# Substitutions in a minibinder designed against an Ochrophyta peptidylprolyl isomerase

The target was a peptidylprolyl isomerase from Ochrophyta, with this sequence: MRLRAHSQFFISVLPQSKILILSKHTRTGSKPSPGSNVKAHYTGWLDSFNSDKKFDSSYDRSKPFTFRVGTGQVIKGWDECVLDMKVGEKRQVVIPSNLGYGERGAGGIIPGGATLYFEMELLAIA

The starting minibinder was: DREKEIEEVIELIENNGDDMAEAYKTYYRYLKNGASEEKILRIQQTIAHLAVPFENRLKQLKALL

The two are predicted to dock like this:
Amino acid sequence: MRLRAHSQFFISVLPQSKILILSKHTRTGSKPSPGSNVKAHYTGWLDSFNSDKKFDSSYDRSKPFTFRVGTGQVIKGWDECVLDMKVGEKRQVVIPSNLGYGERGAGGIIPGGATLYFEMELLAIA
Amino acid sequence: DREKEIEEVIELIENNGDDMAEAYKTYYRYLKNGASEEKILRIQQTIAHLAVPFENRLKQLKALL
């Protein structure tokens, strides 16, 4: 299902998942192929975008996160989101728990069933 | 080819470990300095989030060896 909001944002759902894309700053760069190493910045929240209660941010470490996209190194929602992004693109995505940490959660600290709110920026395909 | 894949996964594990080490240094500093419960929870969540790709990469490496 694809939804459009106001002119600065649009809401869409990725074809194979129910990841909501609430905003993006589109670019003309290429999308990564599965198996590519990518560099991305992110900020994650458990409650809402831009809240005081982010749980992690690569910006706070001043270091992009590098991973091999589409290979299961990261949560499925990240793999699906980043495979649909172009280099230079920044998105706000809402990842349902089945594409995140599931009913188990993570480390006893991220609760099971959690919906994840991520702002993702794809910096490079390495 | 398999050897290149192994080397790449090891490098990714090393990078992930550097991030986790930095997060643990922050966590230790927070405990030592009596940081708020909110800061403690957030750094623990950071560590939990970083541990997931670390564990997945270890599994991938073991399957390649």
């Amino acid at each position: 299902m694809r939804l459009r909001a106001h002119s600065q944002f649009f809401i869409s759902v990725l074809p194979q998942s129910k990841i909501l894309i609430l905003s993006k700053h589109t670019r003309t760069g290429s999308k990564p192929s599965p198996g590519s190493n990518v560099k991305a910045h992110y900020t994650g929240w458990l409650d809402s975008f831009n809240s005081d209660k982010k749980f992690d941010s690569s910006y706070d470490r001043s270091k992009p996160f590098t991973f091999r996209v589409g290979t299961g190194q990261v949560i499925k929602g990240w793999d699906e989101c980043v495979l649909d992004m172009k280099v230079g693109e920044k998105r706000q995505v809402v990842i349902p728990s089945n594409l995140g940490y599931g009913e188990r959660g993570a480390g006893g600290i991220i609760p099971g069933g959690a919906t994840l709110y991520f702002e993702m920026e794809l910096l490079a395909i390495a | 080819d398999r050897e290149k894949e192994i080397e790449e996964v090891i490098e990714l594990i090393e990078n992930n470990g550097d991030d986790m080490a930095e997060a643990y240094k922050t966590y230790y500093r927070y405990l030592k300095n009596g940081a708020s419960e909110e800061k403690i929870l957030r750094i623990q969540q950071t560590i939990a989030h970083l541990a997931v790709p670390f564990e997945n990469r270890l599994k991938q490496l073991k399957a390649l060896l």

Binding was never measured, so every structure and effect described here is a computational prediction.

## p.Arg42Lys

We began with p.Arg42Lys, in the binder's second helix, and predicted affinity was lower. Arg42 had rested against the target's Lys53, but the lysine variant could not be placed reliably on the target. Since the charge was preserved, arginine's reach or flat guanidinium group may have mattered.

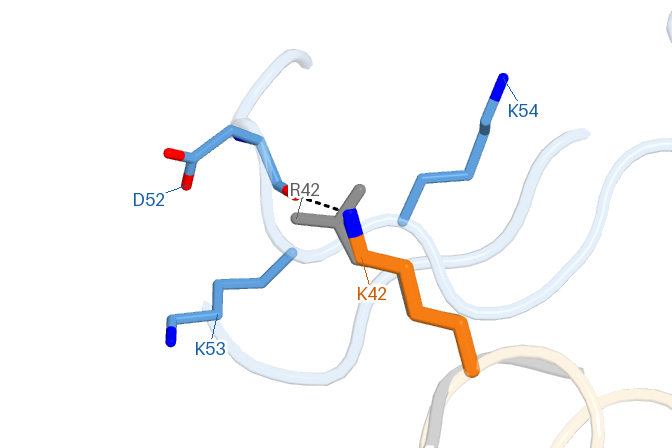
The p.Arg42Lys site beside target Asp52, Lys53 and Lys54, with the old side chain gray, the new one orange and target residues blue. Dashes in these pictures mark polar contacts in a single prediction; the text counts only contacts that most of the models share.

## p.His49Lys

Further along that helix, p.His49Lys was expected to reduce affinity sharply. His49 had nestled among the target's Tyr42, Phe55, Asp56, Trp78 and Phe118 and hydrogen-bonded to its Tyr101. With lysine, no convincing complex emerged. A flexible, charged chain was probably a poor replacement for a ring in such aromatic surroundings.

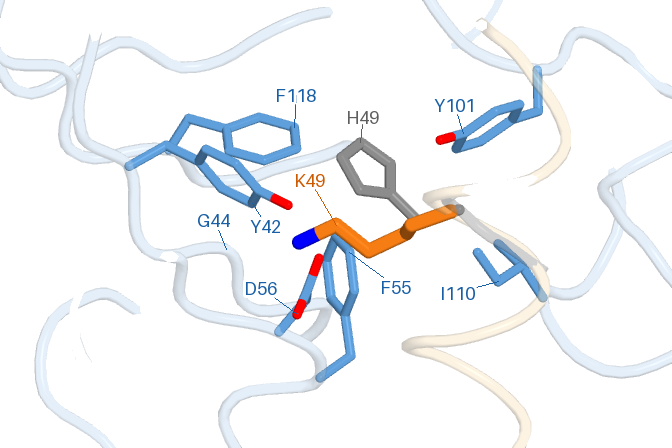
The p.His49Lys variant laid onto the earlier design's pose, with target residues including Tyr42, Phe55, Tyr101 and Phe118.

## p.Gln60Arg

Predicted affinity fell with p.Gln60Arg. Near the end of the second helix, Gln60 had hydrogen-bonded to a target loop, at Gln73 and the backbone of Thr71. The arginine variant's placement was uncertain. Glutamine can both donate and accept hydrogen bonds, whereas the longer arginine side chain only donates, which may have suited this loop less well.

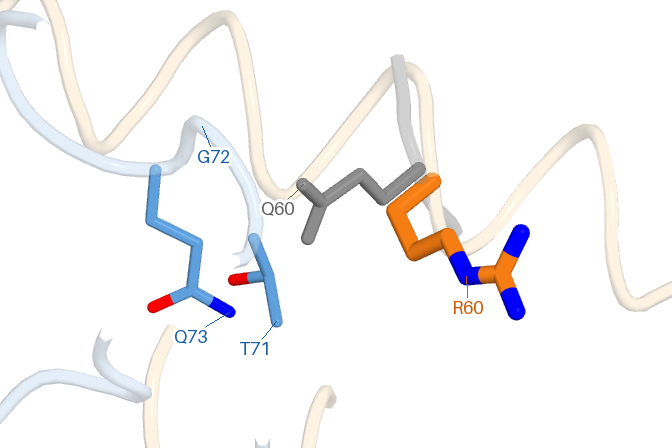
The p.Gln60Arg site with target Thr71, Gly72 and Gln73.

## p.His49Gly

Back at position 49, p.His49Gly gave a much lower predicted affinity. Glycine left no side chain to fill the target's aromatic pocket or reach its Tyr101, and the binder found no dependable orientation. Glycine also tends to destabilize helices, which could have added to the loss.

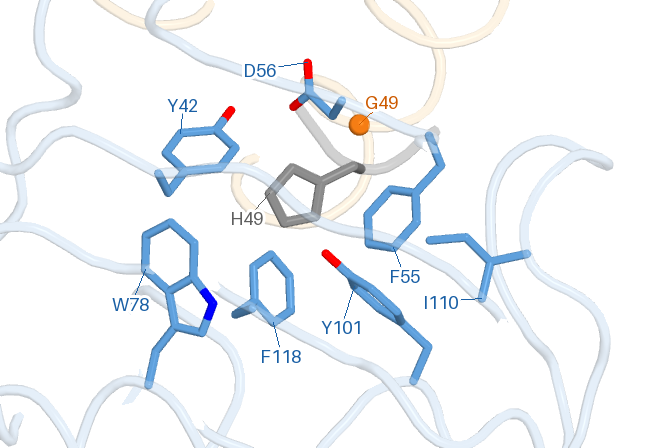
The p.His49Gly site with target residues including Tyr42, Phe55, Trp78 and Tyr101.

## p.Leu41Ala

The substitution p.Leu41Ala was expected to reduce affinity. Leu41, in the second helix, had only grazed the target's Ile109, yet with alanine the binding geometry was uncertain. So light a contact did not readily explain the result.

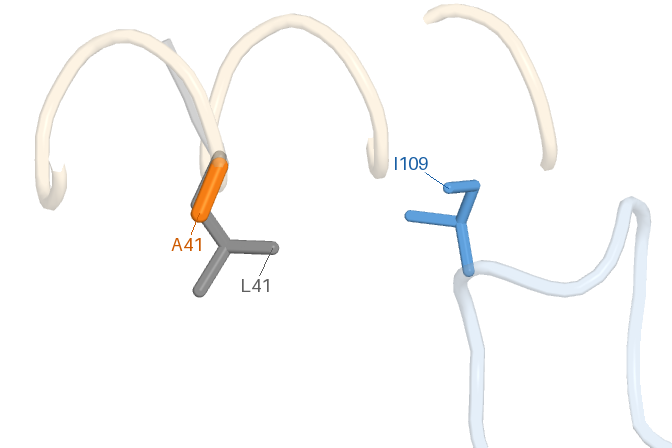
The p.Leu41Ala site with target Ile109.

## p.Leu12Phe

In the first helix, p.Leu12Phe lowered predicted affinity. Leu12 had lain against Thr66 on a target strand, and the phenylalanine variant yielded no trustworthy arrangement. A broad, rigid ring may have been harder to fit against that strand.

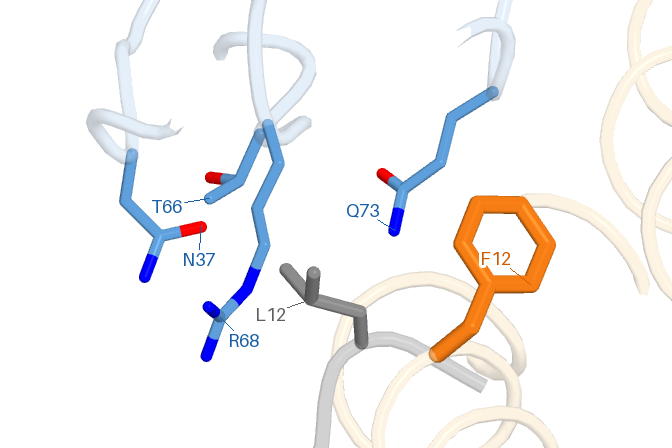
The p.Leu12Phe site with target Asn37, Thr66, Arg68 and Gln73.

## p.Arg42Asp

Predicted affinity was far lower for p.Arg42Asp. Aspartate replaced the long side chain that had leaned on the target's Lys53, and the complex could not be modelled with confidence. As lysine had also fared poorly, arginine's shape seemed important. The nearby target Asp52 might additionally have repelled a negative charge.

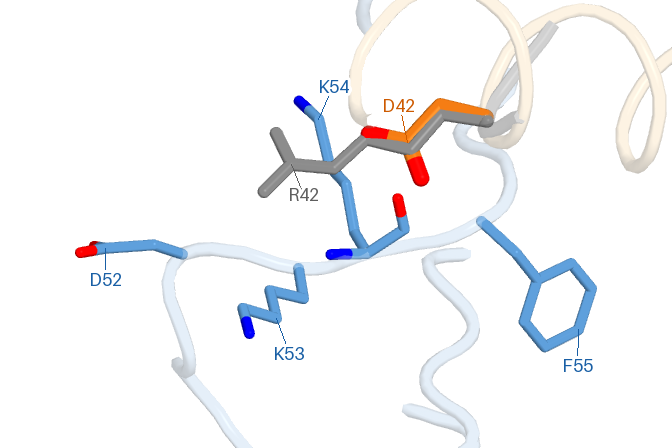
The p.Arg42Asp variant laid onto the earlier design's pose, with target Asp52, Lys53, Lys54 and Phe55.

## p.Val9Leu

The first-helix substitution p.Val9Leu was expected to enhance affinity. Val9 had made no lasting contact with the target, while leucine just brushed its Gln73. That seemed too little to explain the gain, and leucine's greater helix propensity or better packing within the binder may have contributed. This variant became the current lead.

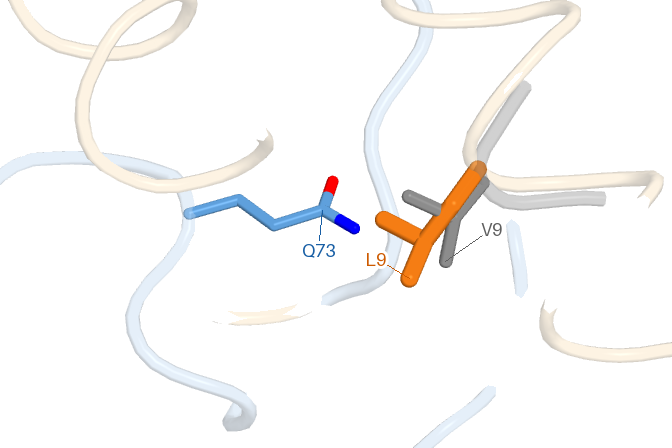
The p.Val9Leu site with target Gln73.

## p.Asn16Ala

Added to the current lead, p.Asn16Ala gave lower predicted affinity. Neither residue at this first-helix position touched the target consistently. However, the binder's Leu12 lost its packing on target Thr66, and its Asp19 no longer rested on target Lys63. Asn16 may therefore have helped position its neighbours.

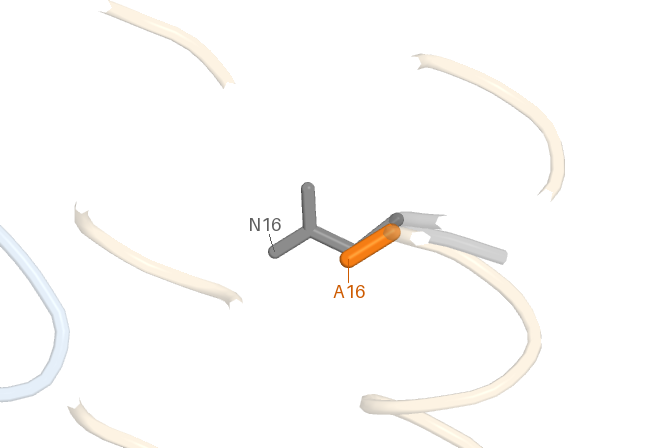
The p.Asn16Ala site, with no target residue near enough to draw.

## p.Thr46Ser

With p.Thr46Ser, in the second helix, predicted affinity rose. In the current lead, Thr46 had packed against the target's Asp56 and hydrogen-bonded to the backbone of its Phe55. Serine kept the packing but hydrogen-bonded to Asp56 instead. Elsewhere, the backbone of binder Asn15 gained a hydrogen bond to target Lys63, and binder Asp19 gained packing and a salt bridge with target Arg61. Removing threonine's methyl group perhaps let the helices settle more closely. Ser46 joined Leu9 in the current lead.

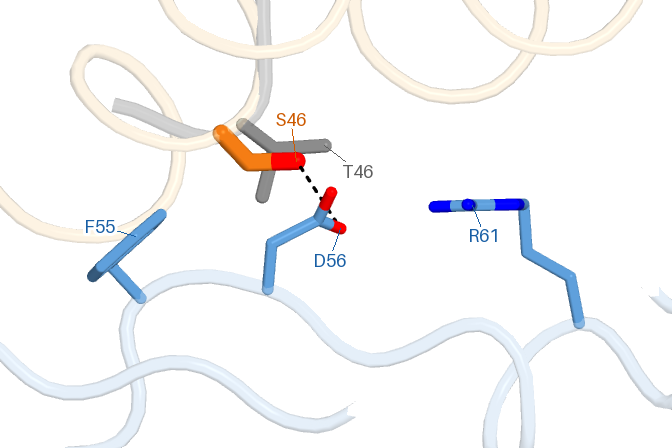
The p.Thr46Ser site with target Phe55, Asp56 and Arg61.

## p.Val52Ile

The substitution p.Val52Ile left predicted affinity essentially unchanged. Valine and isoleucine alike sat against the target's Tyr101 from the second helix, so the extra carbon was apparently tolerated without adding anything. The current lead kept valine.

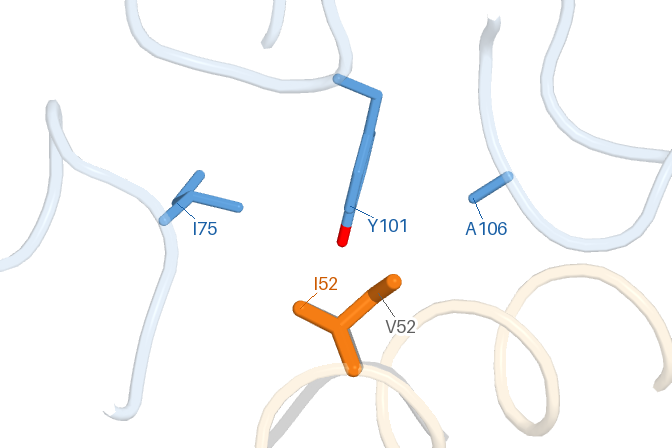
The p.Val52Ile site with target Ile75, Tyr101 and Ala106.

## p.Leu50Lys

Lower predicted affinity followed p.Leu50Lys. Leu50, in the second helix, had lightly touched the target's Tyr42, Asp56 and Arg61. Lysine formed a salt bridge with Asp56 but also brought its positive charge close to Arg61. Binder Asp19 lost its packing and salt bridge with that arginine, and binder Asn15 lost its backbone hydrogen bond to target Lys63. The new ion pair apparently did not repay the disruption around it.

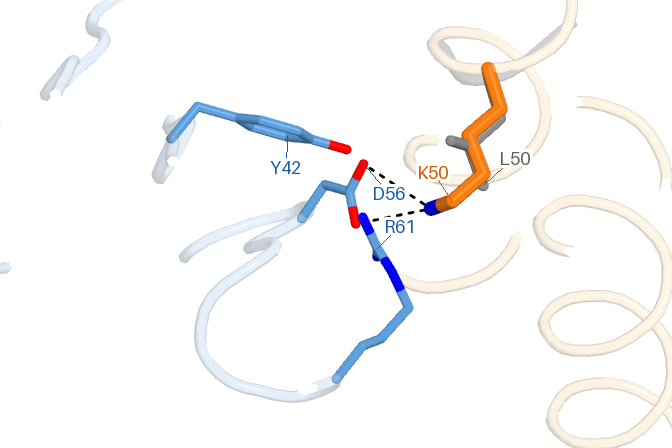
The p.Leu50Lys site with target Tyr42, Asp56 and Arg61.

## p.His49Phe

The variant p.His49Phe had higher predicted affinity. Phenylalanine preserved histidine's packing against the target's Tyr42, Phe55, Trp78 and Phe118, while giving up the hydrogen bond to Tyr101. Taken with the lysine and glycine results, this suggested that the pocket rewarded a flat, hydrophobic ring more than a polar partner. Phe49 was carried forward.

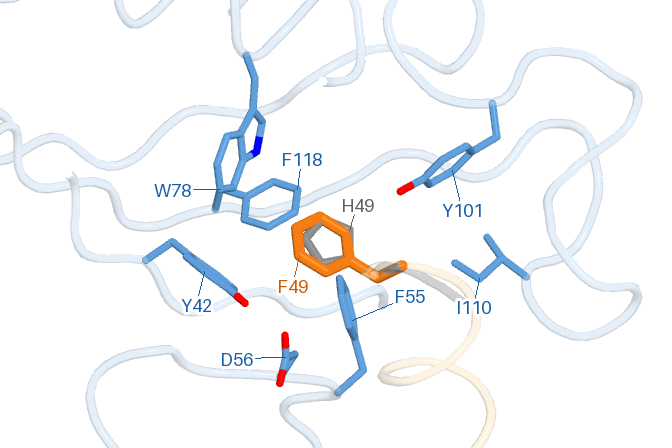
The p.His49Phe site with target residues including Tyr42, Phe55, Trp78, Tyr101 and Phe118.

## p.Asn16Ala with Ser46 and Phe49 present

In this new background, p.Asn16Ala was expected to reduce affinity greatly. Position 16 again had no stable contact with the target, but binder Asp19 lost its salt bridge to target Arg61 and its packing on Lys63. The repeated disturbance of Asp19 supported an indirect role for the asparagine.

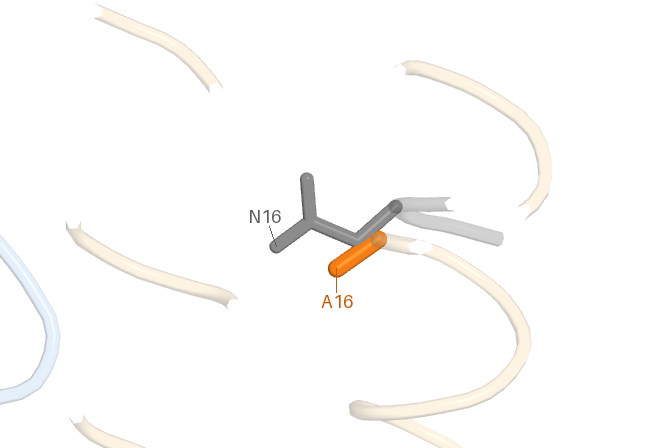
The p.Asn16Ala site in the updated binder, with no target residue within drawing range.

## p.Glu22Ile

Predicted affinity was about the same with p.Glu22Ile. Neither glutamate nor isoleucine engaged the target from this first-helix position. Binder Phe49 picked up packing against target Asp56, without evident benefit, and the substitution was not kept.

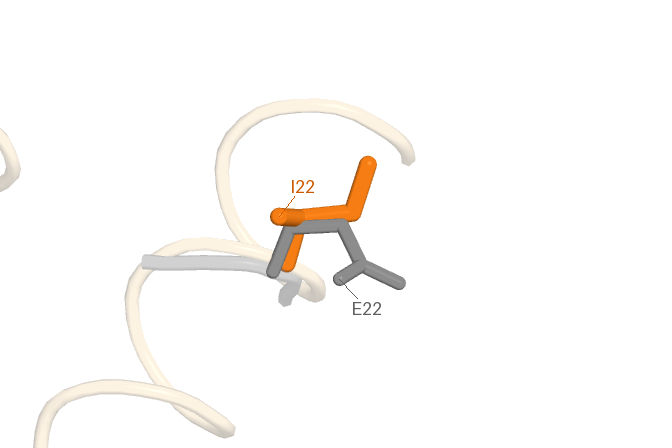
The p.Glu22Ile site, with no target residue close enough to show.

## p.Gln60Asn

For p.Gln60Asn, predicted affinity dropped steeply. Where glutamine had hydrogen-bonded to the target's Gln73 and the Thr71 backbone, asparagine only skimmed those residues. It offered the same amide on a chain shorter by a carbon. Given the arginine result, this site seemed to need an amide at just the right distance.

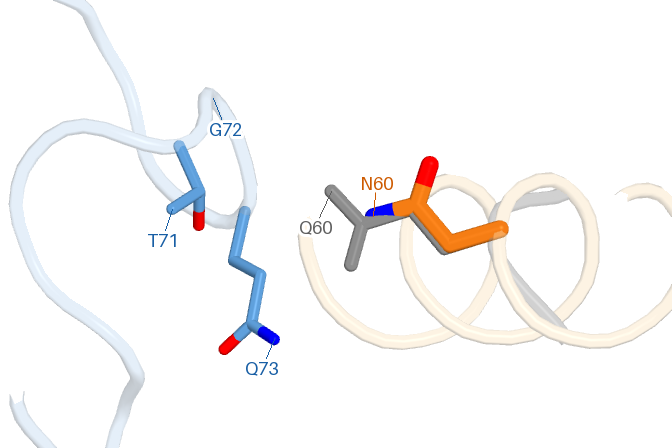
The p.Gln60Asn site with target Thr71, Gly72 and Gln73.

## p.Asn33Glu

The substitution p.Asn33Glu had no clear effect on predicted affinity. This first-helix position made no persistent target contact with either side chain. Binder Glu38 came near the like-charged target Asp52, at no apparent cost. The current lead stayed as it was.

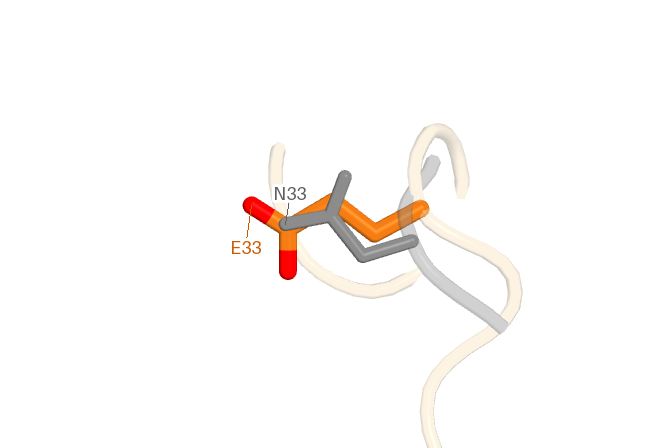
The p.Asn33Glu site, with no target residue near enough to include.

## p.Leu50Ile

The variant p.Leu50Ile had a far lower predicted affinity. Isoleucine still grazed the target's Asp56 and Arg61 but no longer reached Tyr42, and binder Asp19 stopped packing on target Lys63. These changes were modest for so large an effect. Since lysine had also disturbed Asp19, leucine's particular shape may have helped hold the helices in position.

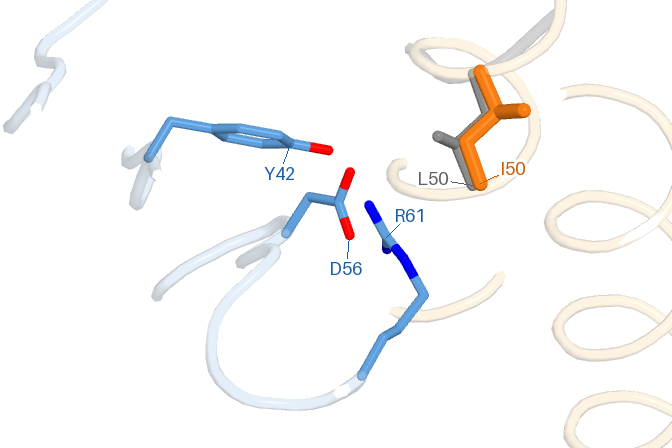
The p.Leu50Ile site with target Tyr42, Asp56 and Arg61.

## p.Arg57Met

In the second helix, p.Arg57Met was expected to enhance affinity. Arg57 had hydrogen-bonded to the target's Gln73 and Thr66 backbone, and had also packed against Gln73. Methionine gave up those bonds but lay against both Gln73 and Phe67, while binder Gln60 gained packing on Gln73. A flexible nonpolar chain plausibly suited the surface by Phe67 better than a charged one. Met57 entered the current lead.

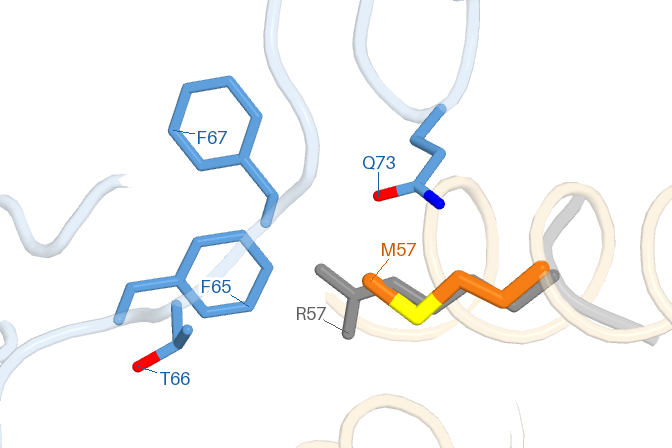
The p.Arg57Met site with target Phe65, Thr66, Phe67 and Gln73.

## The resulting design

The best design overall was p.Val9Leu/p.Thr46Ser/p.His49Phe/p.Arg57Met. Its interface was modelled with confidence, and its predicted affinity was far higher than that of the starting binder.

Its sequence was: DREKEIEELIELIENNGDDMAEAYKTYYRYLKNGASEEKILRIQQSIAFLAVPFENMLKQLKALL

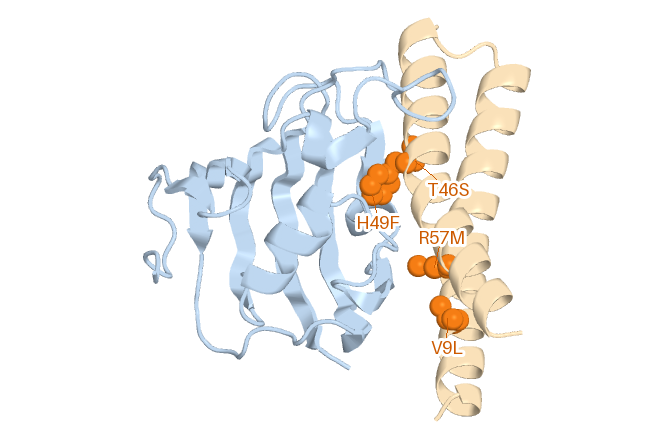
The final complex, with the target pale blue, the binder pale orange and side chains that differ from the start shown as orange spheres.

## What this target wanted from a binder

The predictions favored a second helix that placed phenylalanine at position 49, among the target's Tyr42, Phe55, Trp78 and Phe118. Around it, they favored a small hydroxyl at 46 for target Asp56, methionine at 57 for Phe67, and glutamine at 60 for the Thr71 to Gln73 loop. Arginine was preferred at 42 and leucine at 41 and 50, while valine or isoleucine served at 52. Binder Gln44, Gln45, Ala48, Pro53 and Asn56 also lined the interface, but were never varied.

On the first helix, the predictions favored leucine at 9 and 12 and asparagine at 16. In the final model, binder Glu5 and Glu8 paired with target Arg68, and binder Asp19 with Arg61 and Lys63, although these acidic residues were not tested directly. Positions 22 and 33 tolerated the changes tried.

The predictions argued against emptying or charging the aromatic pocket, altering the reach of Gln60 or Arg42, trimming Leu41 or Asn16, enlarging Leu12, and putting a positive charge or an early branch at position 50. Added polar bonds were no guarantee of progress: a new salt bridge at 50 came with lower predicted affinity, whereas nonpolar side chains at 49 and 57 raised it despite giving up hydrogen bonds.